The starting design is a 112-residue nanobody that sits against a DUF2057 family protein from Shewanella, bridging a loop, the neighboring strands and a helix.

Target sequence: MKSTIRFFTAITMSLATLGAHAATLTVGDNLMIESVNGKVVENQPATLGEGTHLVELRFSDRYYTNAGSSGTWVQSAPLFTQVTVTQNEVLQLATPELKTEADARQYVKQPRVLVSSDTGRNEQLQLNTQAQLMTQLLTRS

Starting nanobody: EVQLVESGGGLVQAGGSLRLSCVASGIDVKSAFLAWYRQPPGNERDWVATILVGLTFLADSVKGRFTVSRDNAKNTLYLQMNSLEPEDTATYYCWDRVEEIWGQGTLVTVSS

Here is the predicted structure of the unmutated complex.
């Protein structure tokens, strides 16, 4: 079939395959994505297949208590949560507003993220340290 | 000191099965954050699977064909590979996230 070459249908099929399935995960400026499903990632956005993923986050932000200081960093341990996504979904995870160092230090004791997405999701996910995750999985405390 | 030693690699025909082992010392596999990576010839290391305190995760390319398990008494992590394809040819590495320690790797070759 000589006309088959002119369609370049393979290119169109490849583009449809590449773009049709992945969800995109981003995080607010005070969060970093450190791994997805135990796979270390260096950047956001993270590209996720449809389904549930274990996302490792780190909270890190700087707060100023004195004029002229370089500020004080508040940083969490690595934090884990399960995120479920659908095809082509665009999600963002963000902390609540944390205005002060005291707010941030209280936050890291019981961290959570707000989920928003282009599909209209608005929900909250608790974040767990590795120790909390181990306790939940190894015991029924 | 954490040490990871992989074994079980070899030559296998497409459609075959192989089980890789990663014997750990210096950490407890039961509560560890361990992963399998593979490096195809001439390519970068790709993530294959993770076990995190009993939760298991697999790359999409191996779901349904590979499974991860452990034997806590032997302090050993396993990667069971079924329905192998030539694209699975690689050196397979065990990796500890916390200490960032790699094993020496074990070569898997899948022939057509």
């Amino acid at each position: 079939m000589k006309s088959t070459i002119r369609f370049f249908t393979a290119i169109t099929m490849s583009l449809a395959t590449l773009g049709a399935h992945a969800a995109t995960l981003t995080v607010g400026d005070n969060l970093m994505i450190e791994s997805v499903n135990g796979k270390v990632v260096e950047n956001q956005p993270a590209t996720l297949g449809e389904g549930t993923h274990l996302v490792e986050l780190r909270f890190s932000d700087r707060y100023y208590t004195n004029a002229g200081s370089s500020g004080t960093w508040v940083q969490s341990a690595p934090l884990f949560t399960q995120v479920t996504v659908t095809q082509n979904e665009v999600l963002q995870l963000a902390t609540p507003e944390l205005k002060t160092e005291a707010d941030a230090r209280q936050y890291v004791k019981q961290p959570r993220v707000l989920v928003s997405s282009d599909t209209g999701r608005n929900e909250q996910l608790q974040l767990n340290t590795q120790a909390q995750l181990m306790t939940q999985l190894l015991t029924r405390s | 000191e954490v040490q990871l030693v992989e074994s079980g690699g070899g030559l296998v025909q497409a459609g075959g099965s192989l089980r890789l082992s990663c014997v750990a010392s210096g950490i407890d596999v039961k509560s560890a954050f361990l992963a399998w990576y593979r490096q195809p010839p001439g390519n970068e290391r790709d993530w294959v699977a993770t076990i995190l305190v009993g939760l298991t995760f697999l790359a999409d390319s191996v779901k349904g064909r590979f499974t991860v398990s452990r034997d806590n008494a032997k302090n050993t992590l396993y990667l069971q590979m079924n329905s192998l394809e030539p694209e699975d040819t690689a050196t397979y590495y065990c990796w500890d996230r916390v200490e960032e320690i790699w094993g020496q790797g074990t070569l898997v070759t899948v022939s057509s």

Numbering is sequential along each chain, not an antibody scheme. CDR1 and CDR2 cover a largely hydrophobic patch running from target Leu54 and Phe80 to the helix. Framework Trp47 rests on the loop, and CDR3 reaches target Val40 and two glutamates. The structures are predictions, and every effect on binding reflects how a model rates the interface, not a measurement.

The first mutant is Leu52Ile+Phe57His, in CDR2. Leu52 touches target Leu54, Phe80, Gln130 and Leu133, while Phe57 touches target Asn37 and Leu54. It scores far below the start. The model cannot place it reliably; an altered branch point and a more polar ring may both suit the patch poorly.

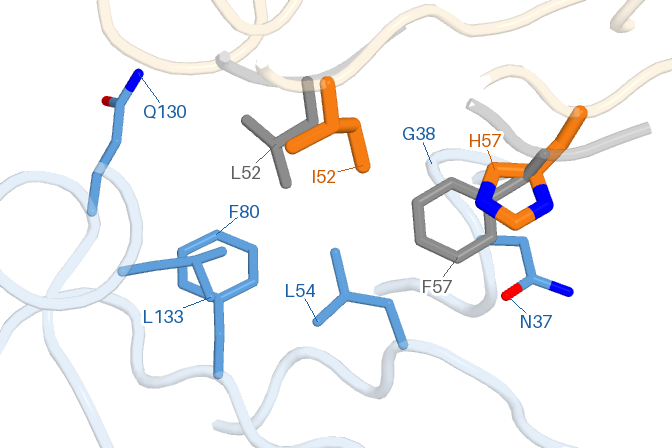
Leu52Ile+Phe57His, with old side chains gray, new ones orange, and target Asn37, Gly38, Leu54, Phe80, Gln130 and Leu133 blue. Dashes in these pictures mark polar contacts in a single prediction; the description keeps to bonds found in a majority of the models.

Phe33His+Phe57Leu changes Phe57 along with the CDR1 ring that lies against target Gly38 and Phe80. The pair ranks far lower. No dependable pose emerges, possibly because two hydrophobic rings go at once.

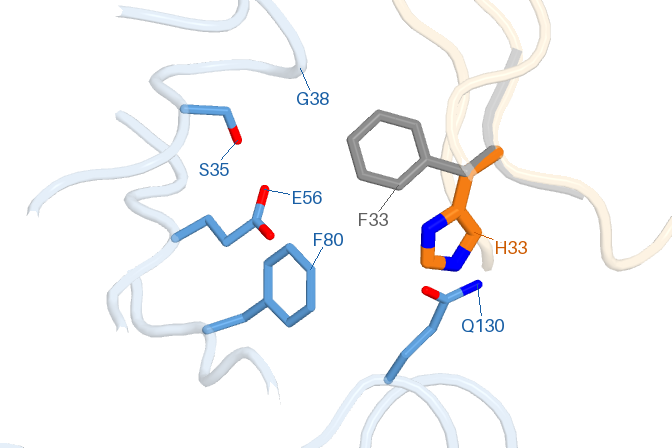
Phe33His overlaid on the earlier pose, with target Ser35, Gly38, Glu56, Phe80 and Gln130.

Ser31Pro+Leu52Asn replaces a serine touching target Met134 and the leucine in the middle of the patch. By the model, it is far less likely to bind. Its placement is uncertain, and either a constrained CDR1 backbone or an amide among hydrophobic residues could be responsible.

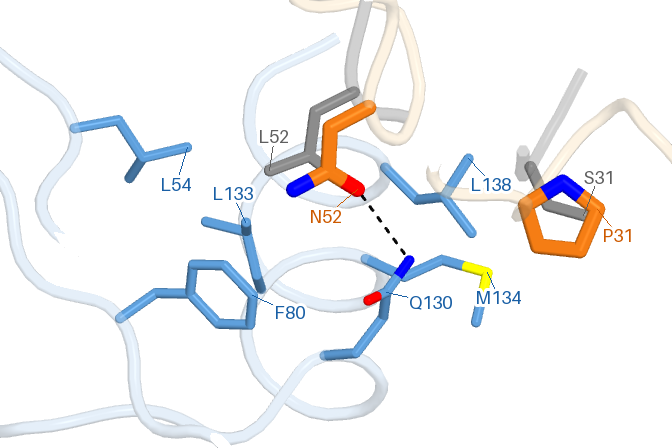
Ser31Pro+Leu52Asn with target Leu54, Phe80, Gln130, Leu133, Met134 and Leu138.

Phe33Asn+Val53Tyr alters the CDR1 ring and a valine resting on target Leu133, Met134 and Leu137. It scores about level with the start and is not kept. Asn33 has no stable contact, while Tyr53 hydrogen-bonds to target Gln130 and touches Leu133 and Met134. Binder Leu52 loses its helix contacts, so gains and losses may cancel.

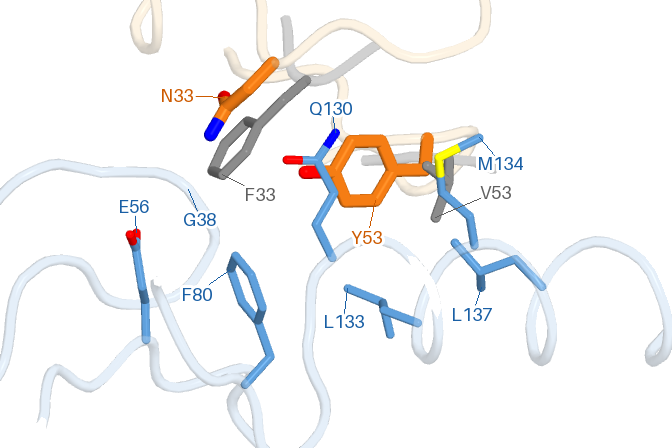
Phe33Asn+Val53Tyr with target Gly38, Glu56, Phe80, Gln130, Leu133, Met134 and Leu137.

Arg97Phe swaps a CDR3 arginine that touches target Val40 and forms salt bridges with Glu34 and Glu56. This mutant ranks far lower. It has no reliable pose, plausibly because phenylalanine offers those carboxylates no polar partner.

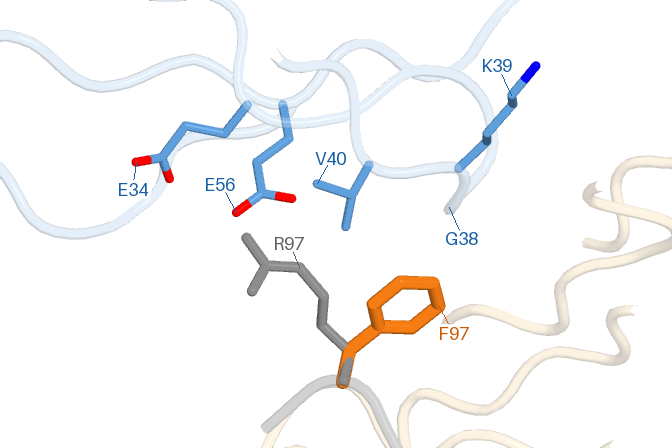
Arg97Phe overlaid on the earlier pose, with target Glu34, Gly38, Lys39, Val40 and Glu56.

Lys30Gln changes a CDR1 lysine that only grazes target Leu138. It scores far above the start and becomes the incumbent. Gln30 settles against target Met134, and a neutral side chain is probably easier to accommodate beside this hydrophobic helix face.

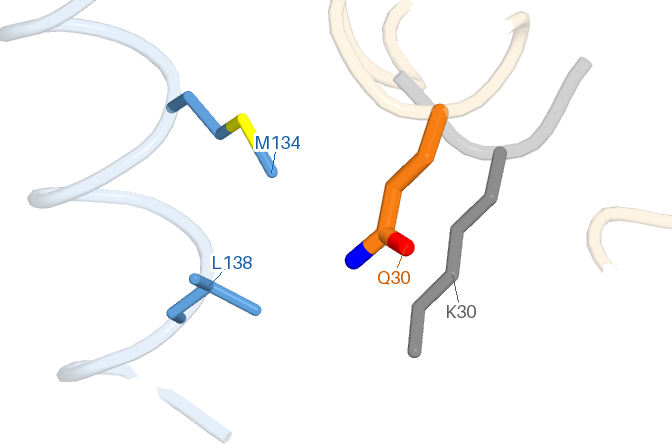
Lys30Gln with target Met134 and Leu138.

Next door comes Ser31Asn. In the incumbent, Ser31 touches target Met134 and hydrogen-bonds through its backbone to target Gln130. The mutant ranks far lower. Asn31 keeps both interactions, so the contacts do not explain the drop.

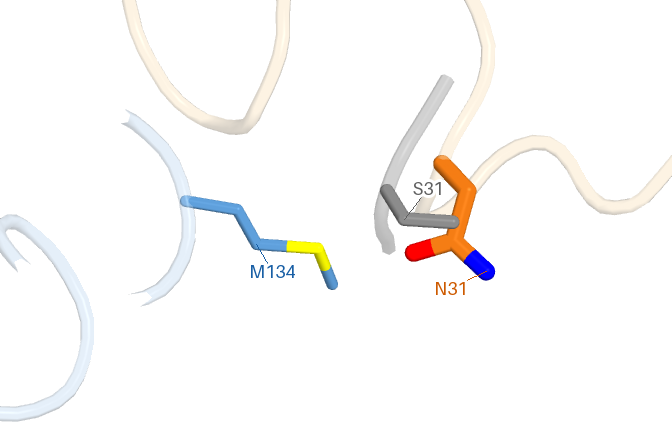
Ser31Asn with target Met134.

Val53Leu lengthens a side chain now lying against target Gln130, Leu133, Met134 and Leu137. The model finds it much less likely to bind. Leu53 keeps the first three contacts but loses Leu137, suggesting that its shape fits the helix less well.

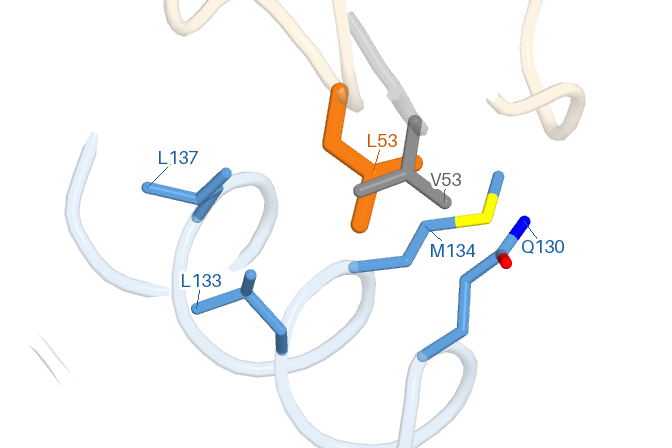
Val53Leu with target Gln130, Leu133, Met134 and Leu137.

In Thr50Ser+Gly54Asp, the old threonine touches target Gly38 and hydrogen-bonds to its backbone, while the glycine has no lasting contact. The mutant scores above the incumbent, and both mutations are kept. Ser50 bonds to the backbone of target Asn37, and Asp54 brushes target Leu137 and Arg140. Binder Tyr37 gains a bond to the backbone of target Val40, and Val53 shifts from target Leu133 to Leu138, although Gln30 and Leu52 each lose a contact. A better fit on the loop or an acid near the arginine could account for the gain.

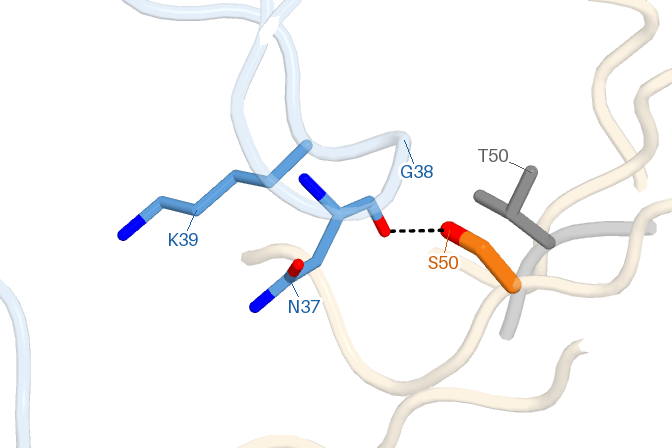
Thr50Ser with target Asn37, Gly38 and Lys39.

Phe33Leu+Phe57Met replaces two rings that share target Leu54; Phe33 also covers target Gly38 and Phe80, and Phe57 covers target Asn37. It ranks far lower. Leu33 retains only Phe80 and Met57 only Asn37, and contacts with target Val40 and Leu137 are lost elsewhere. Aliphatic chains seem to cover this surface less well than flat rings.

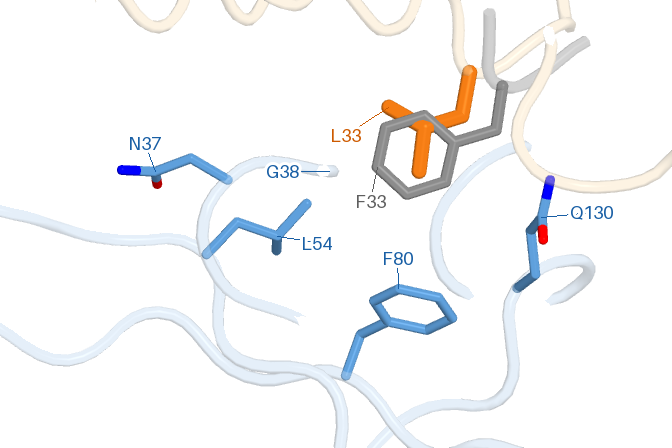
Phe33Leu with target Asn37, Gly38, Leu54, Phe80 and Gln130.

Phe33Leu+Ser50Asp pairs the same ring replacement with a change to the serine bonded to target Asn37. Binding is far less likely, by the model. No trustworthy pose results. Besides the missing ring, a carboxylate may sit badly near the loop's backbone carbonyls.

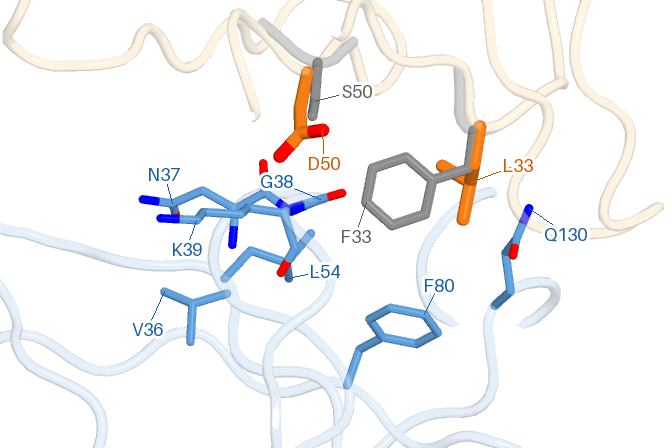
Phe33Leu+Ser50Asp overlaid on the earlier pose, with target Val36, Asn37, Gly38, Lys39, Leu54, Phe80 and Gln130.

Phe33Gly+Leu52Phe removes the CDR1 ring and adds one at Leu52, which now touches target Leu133 and Leu137. It scores far below the incumbent. Phe52 takes over target Gly38 and Leu54, but Gly33 merely skims target Gln130. The relocated ring apparently cannot do the work of both original side chains.

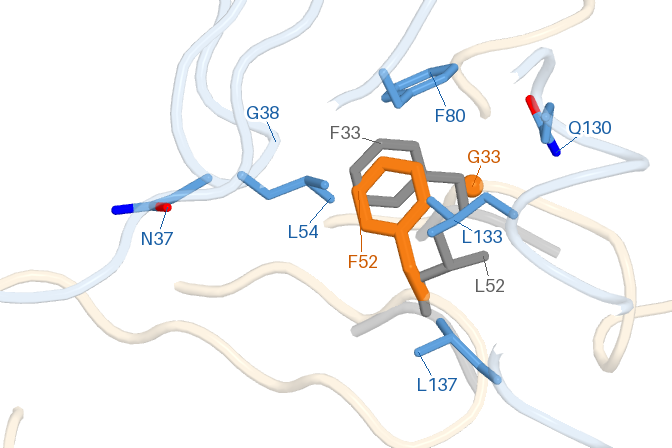
Phe33Gly+Leu52Phe with target Asn37, Gly38, Leu54, Phe80, Gln130, Leu133 and Leu137.

Ser31Asn+Val98Asn changes the serine on target Met134 and a CDR3 valine just within reach of target Gln130. The pair ranks higher and becomes the incumbent. Asn31 stays on Met134, while Asn98 hydrogen-bonds to Gln130. That bond is a tempting explanation, since Ser31Asn alone scores far lower, but the backgrounds differ and Val98Asn is not isolated.

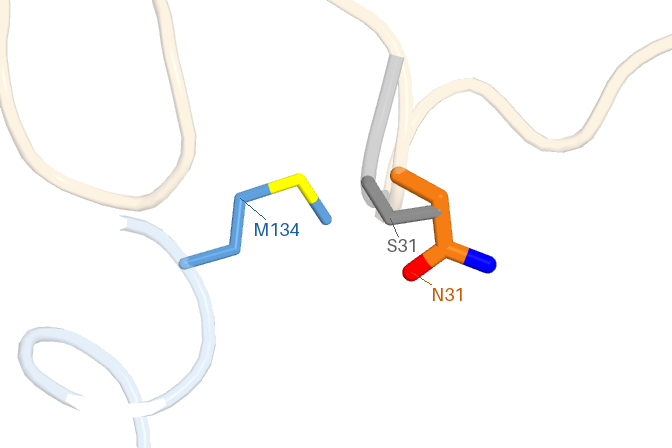
Ser31Asn beside target Met134.

Gln30Glu+Leu58Tyr involves a glutamine now barely reaching target Met134 and a leucine with no persistent contact. It ranks about the same, and the incumbent stays. Neither new residue engages the target steadily, which probably explains the lack of change.

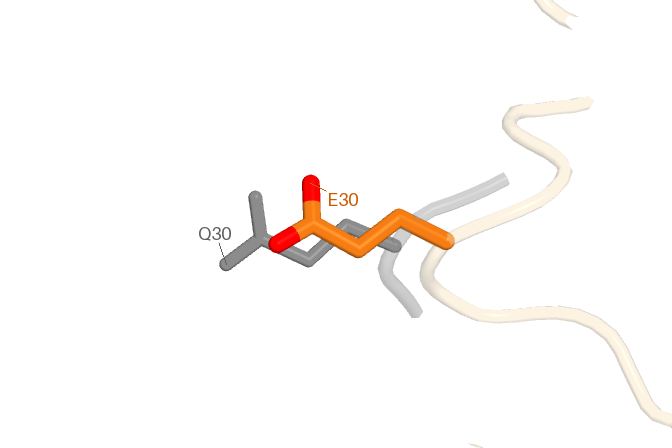
Gln30Glu, with no target residue close enough to draw.

Arg97Asn+Glu100Lys replaces the arginine, which now touches target Val40 and pairs with Glu56, and a glutamate without a steady partner. The model rates it more likely to bind, and both mutations carry forward. Asn97 hydrogen-bonds to target Glu56, while Lys100 makes no stable contact. Binder Asn31 and Tyr37 pick up hydrogen bonds to target Gln130 and Val40, respectively. Given Arg97Phe, position 97 seems to need polarity more than charge.

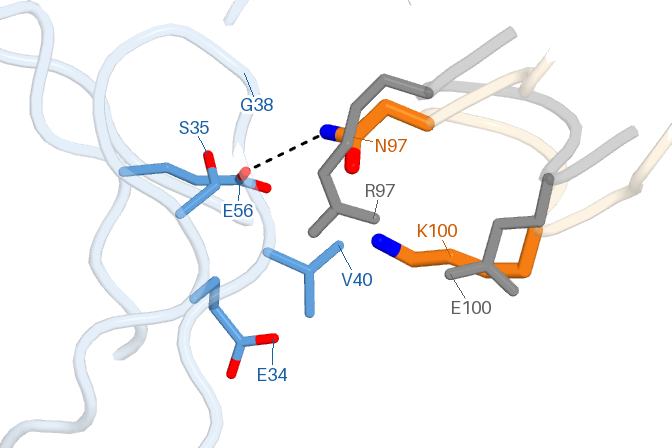
Arg97Asn+Glu100Lys with target Glu34, Ser35, Gly38, Val40 and Glu56.

Asn31Thr+Phe33Ile alters the asparagine on target Gln130 and Met134 and the ring on target Gly38, Leu54 and Phe80. It scores far below the incumbent. Thr31 preserves its position's contacts, whereas Ile33 reaches only target Phe80 and Gln130. Lost ring coverage is a likely cause, though position 31 can matter even with unchanged contacts.

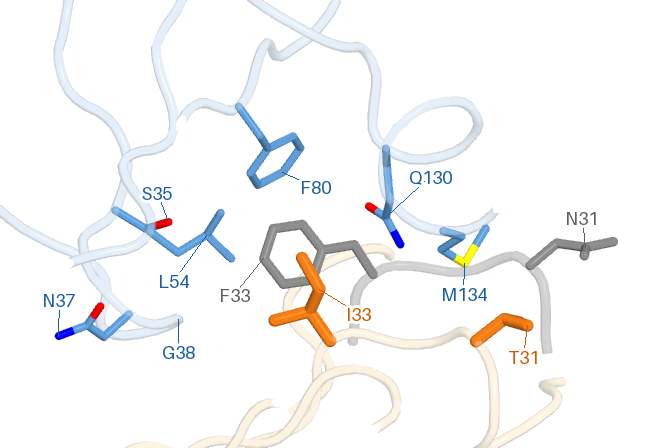
Asn31Thr+Phe33Ile with target Ser35, Asn37, Gly38, Leu54, Phe80, Gln130 and Met134.

Ser50Thr restores the original residue where serine bonds to the backbone of target Asn37. The reversion ranks far lower. Thr50 keeps the bond and presses against target Asn37 and Gly38, but binder Phe33 loses target Leu54. The extra methyl may nudge that ring out of position.

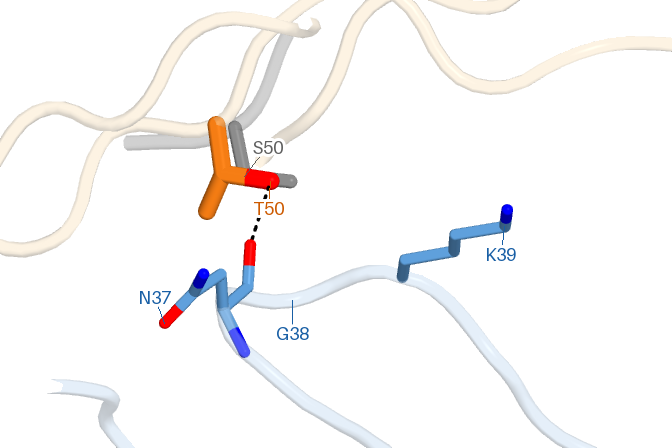
Ser50Thr with target Asn37, Gly38 and Lys39.

The best design is therefore Lys30Gln+Ser31Asn+Thr50Ser+Gly54Asp+Arg97Asn+Val98Asn+Glu100Lys. It scores far above the start, with a confidently predicted interface.

Final sequence: EVQLVESGGGLVQAGGSLRLSCVASGIDVQNAFLAWYRQPPGNERDWVASILVDLTFLADSVKGRFTVSRDNAKNTLYLQMNSLEPEDTATYYCWDNNEKIWGQGTLVTVSS

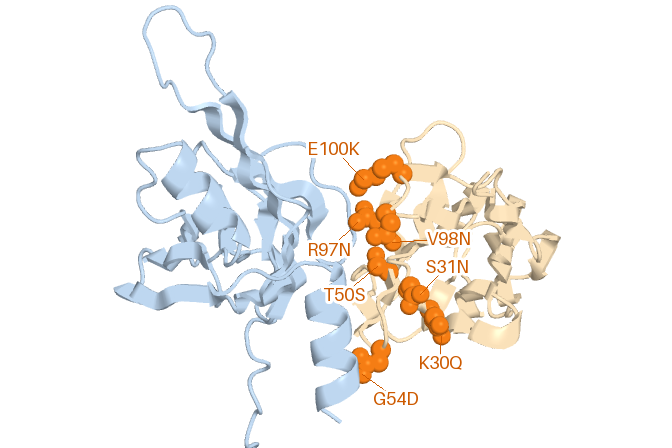
The final complex, with the target pale blue, the binder pale orange, and side chains that differ from the start as orange spheres.

Against this target, the predictions favor a hydrophobic center with a polar rim. Binder Phe33 and Phe57 supply flat rings over target Leu54 and the adjacent loop. Leu52, Val53 and Leu55 lay aliphatic side chains along the helix, and Trp47 and Trp95, neither of them varied, rest on the loop.

Around that center, the favored binder has a small Ser50 and Tyr37 bonding to the loop backbone, Asn97 facing target Glu56, and Asn98 and the Asn31 backbone engaging target Gln130. Its Asp54 forms a salt bridge with target Arg140, and position 30 prefers glutamine to lysine.

The single mutations argue against threonine at 50, leucine at 53 and phenylalanine at 97. Replacing Phe33, Leu52 or Phe57 also looks risky, although that evidence comes entirely from double mutants, and Phe33Asn holds level when accompanied by Val53Tyr.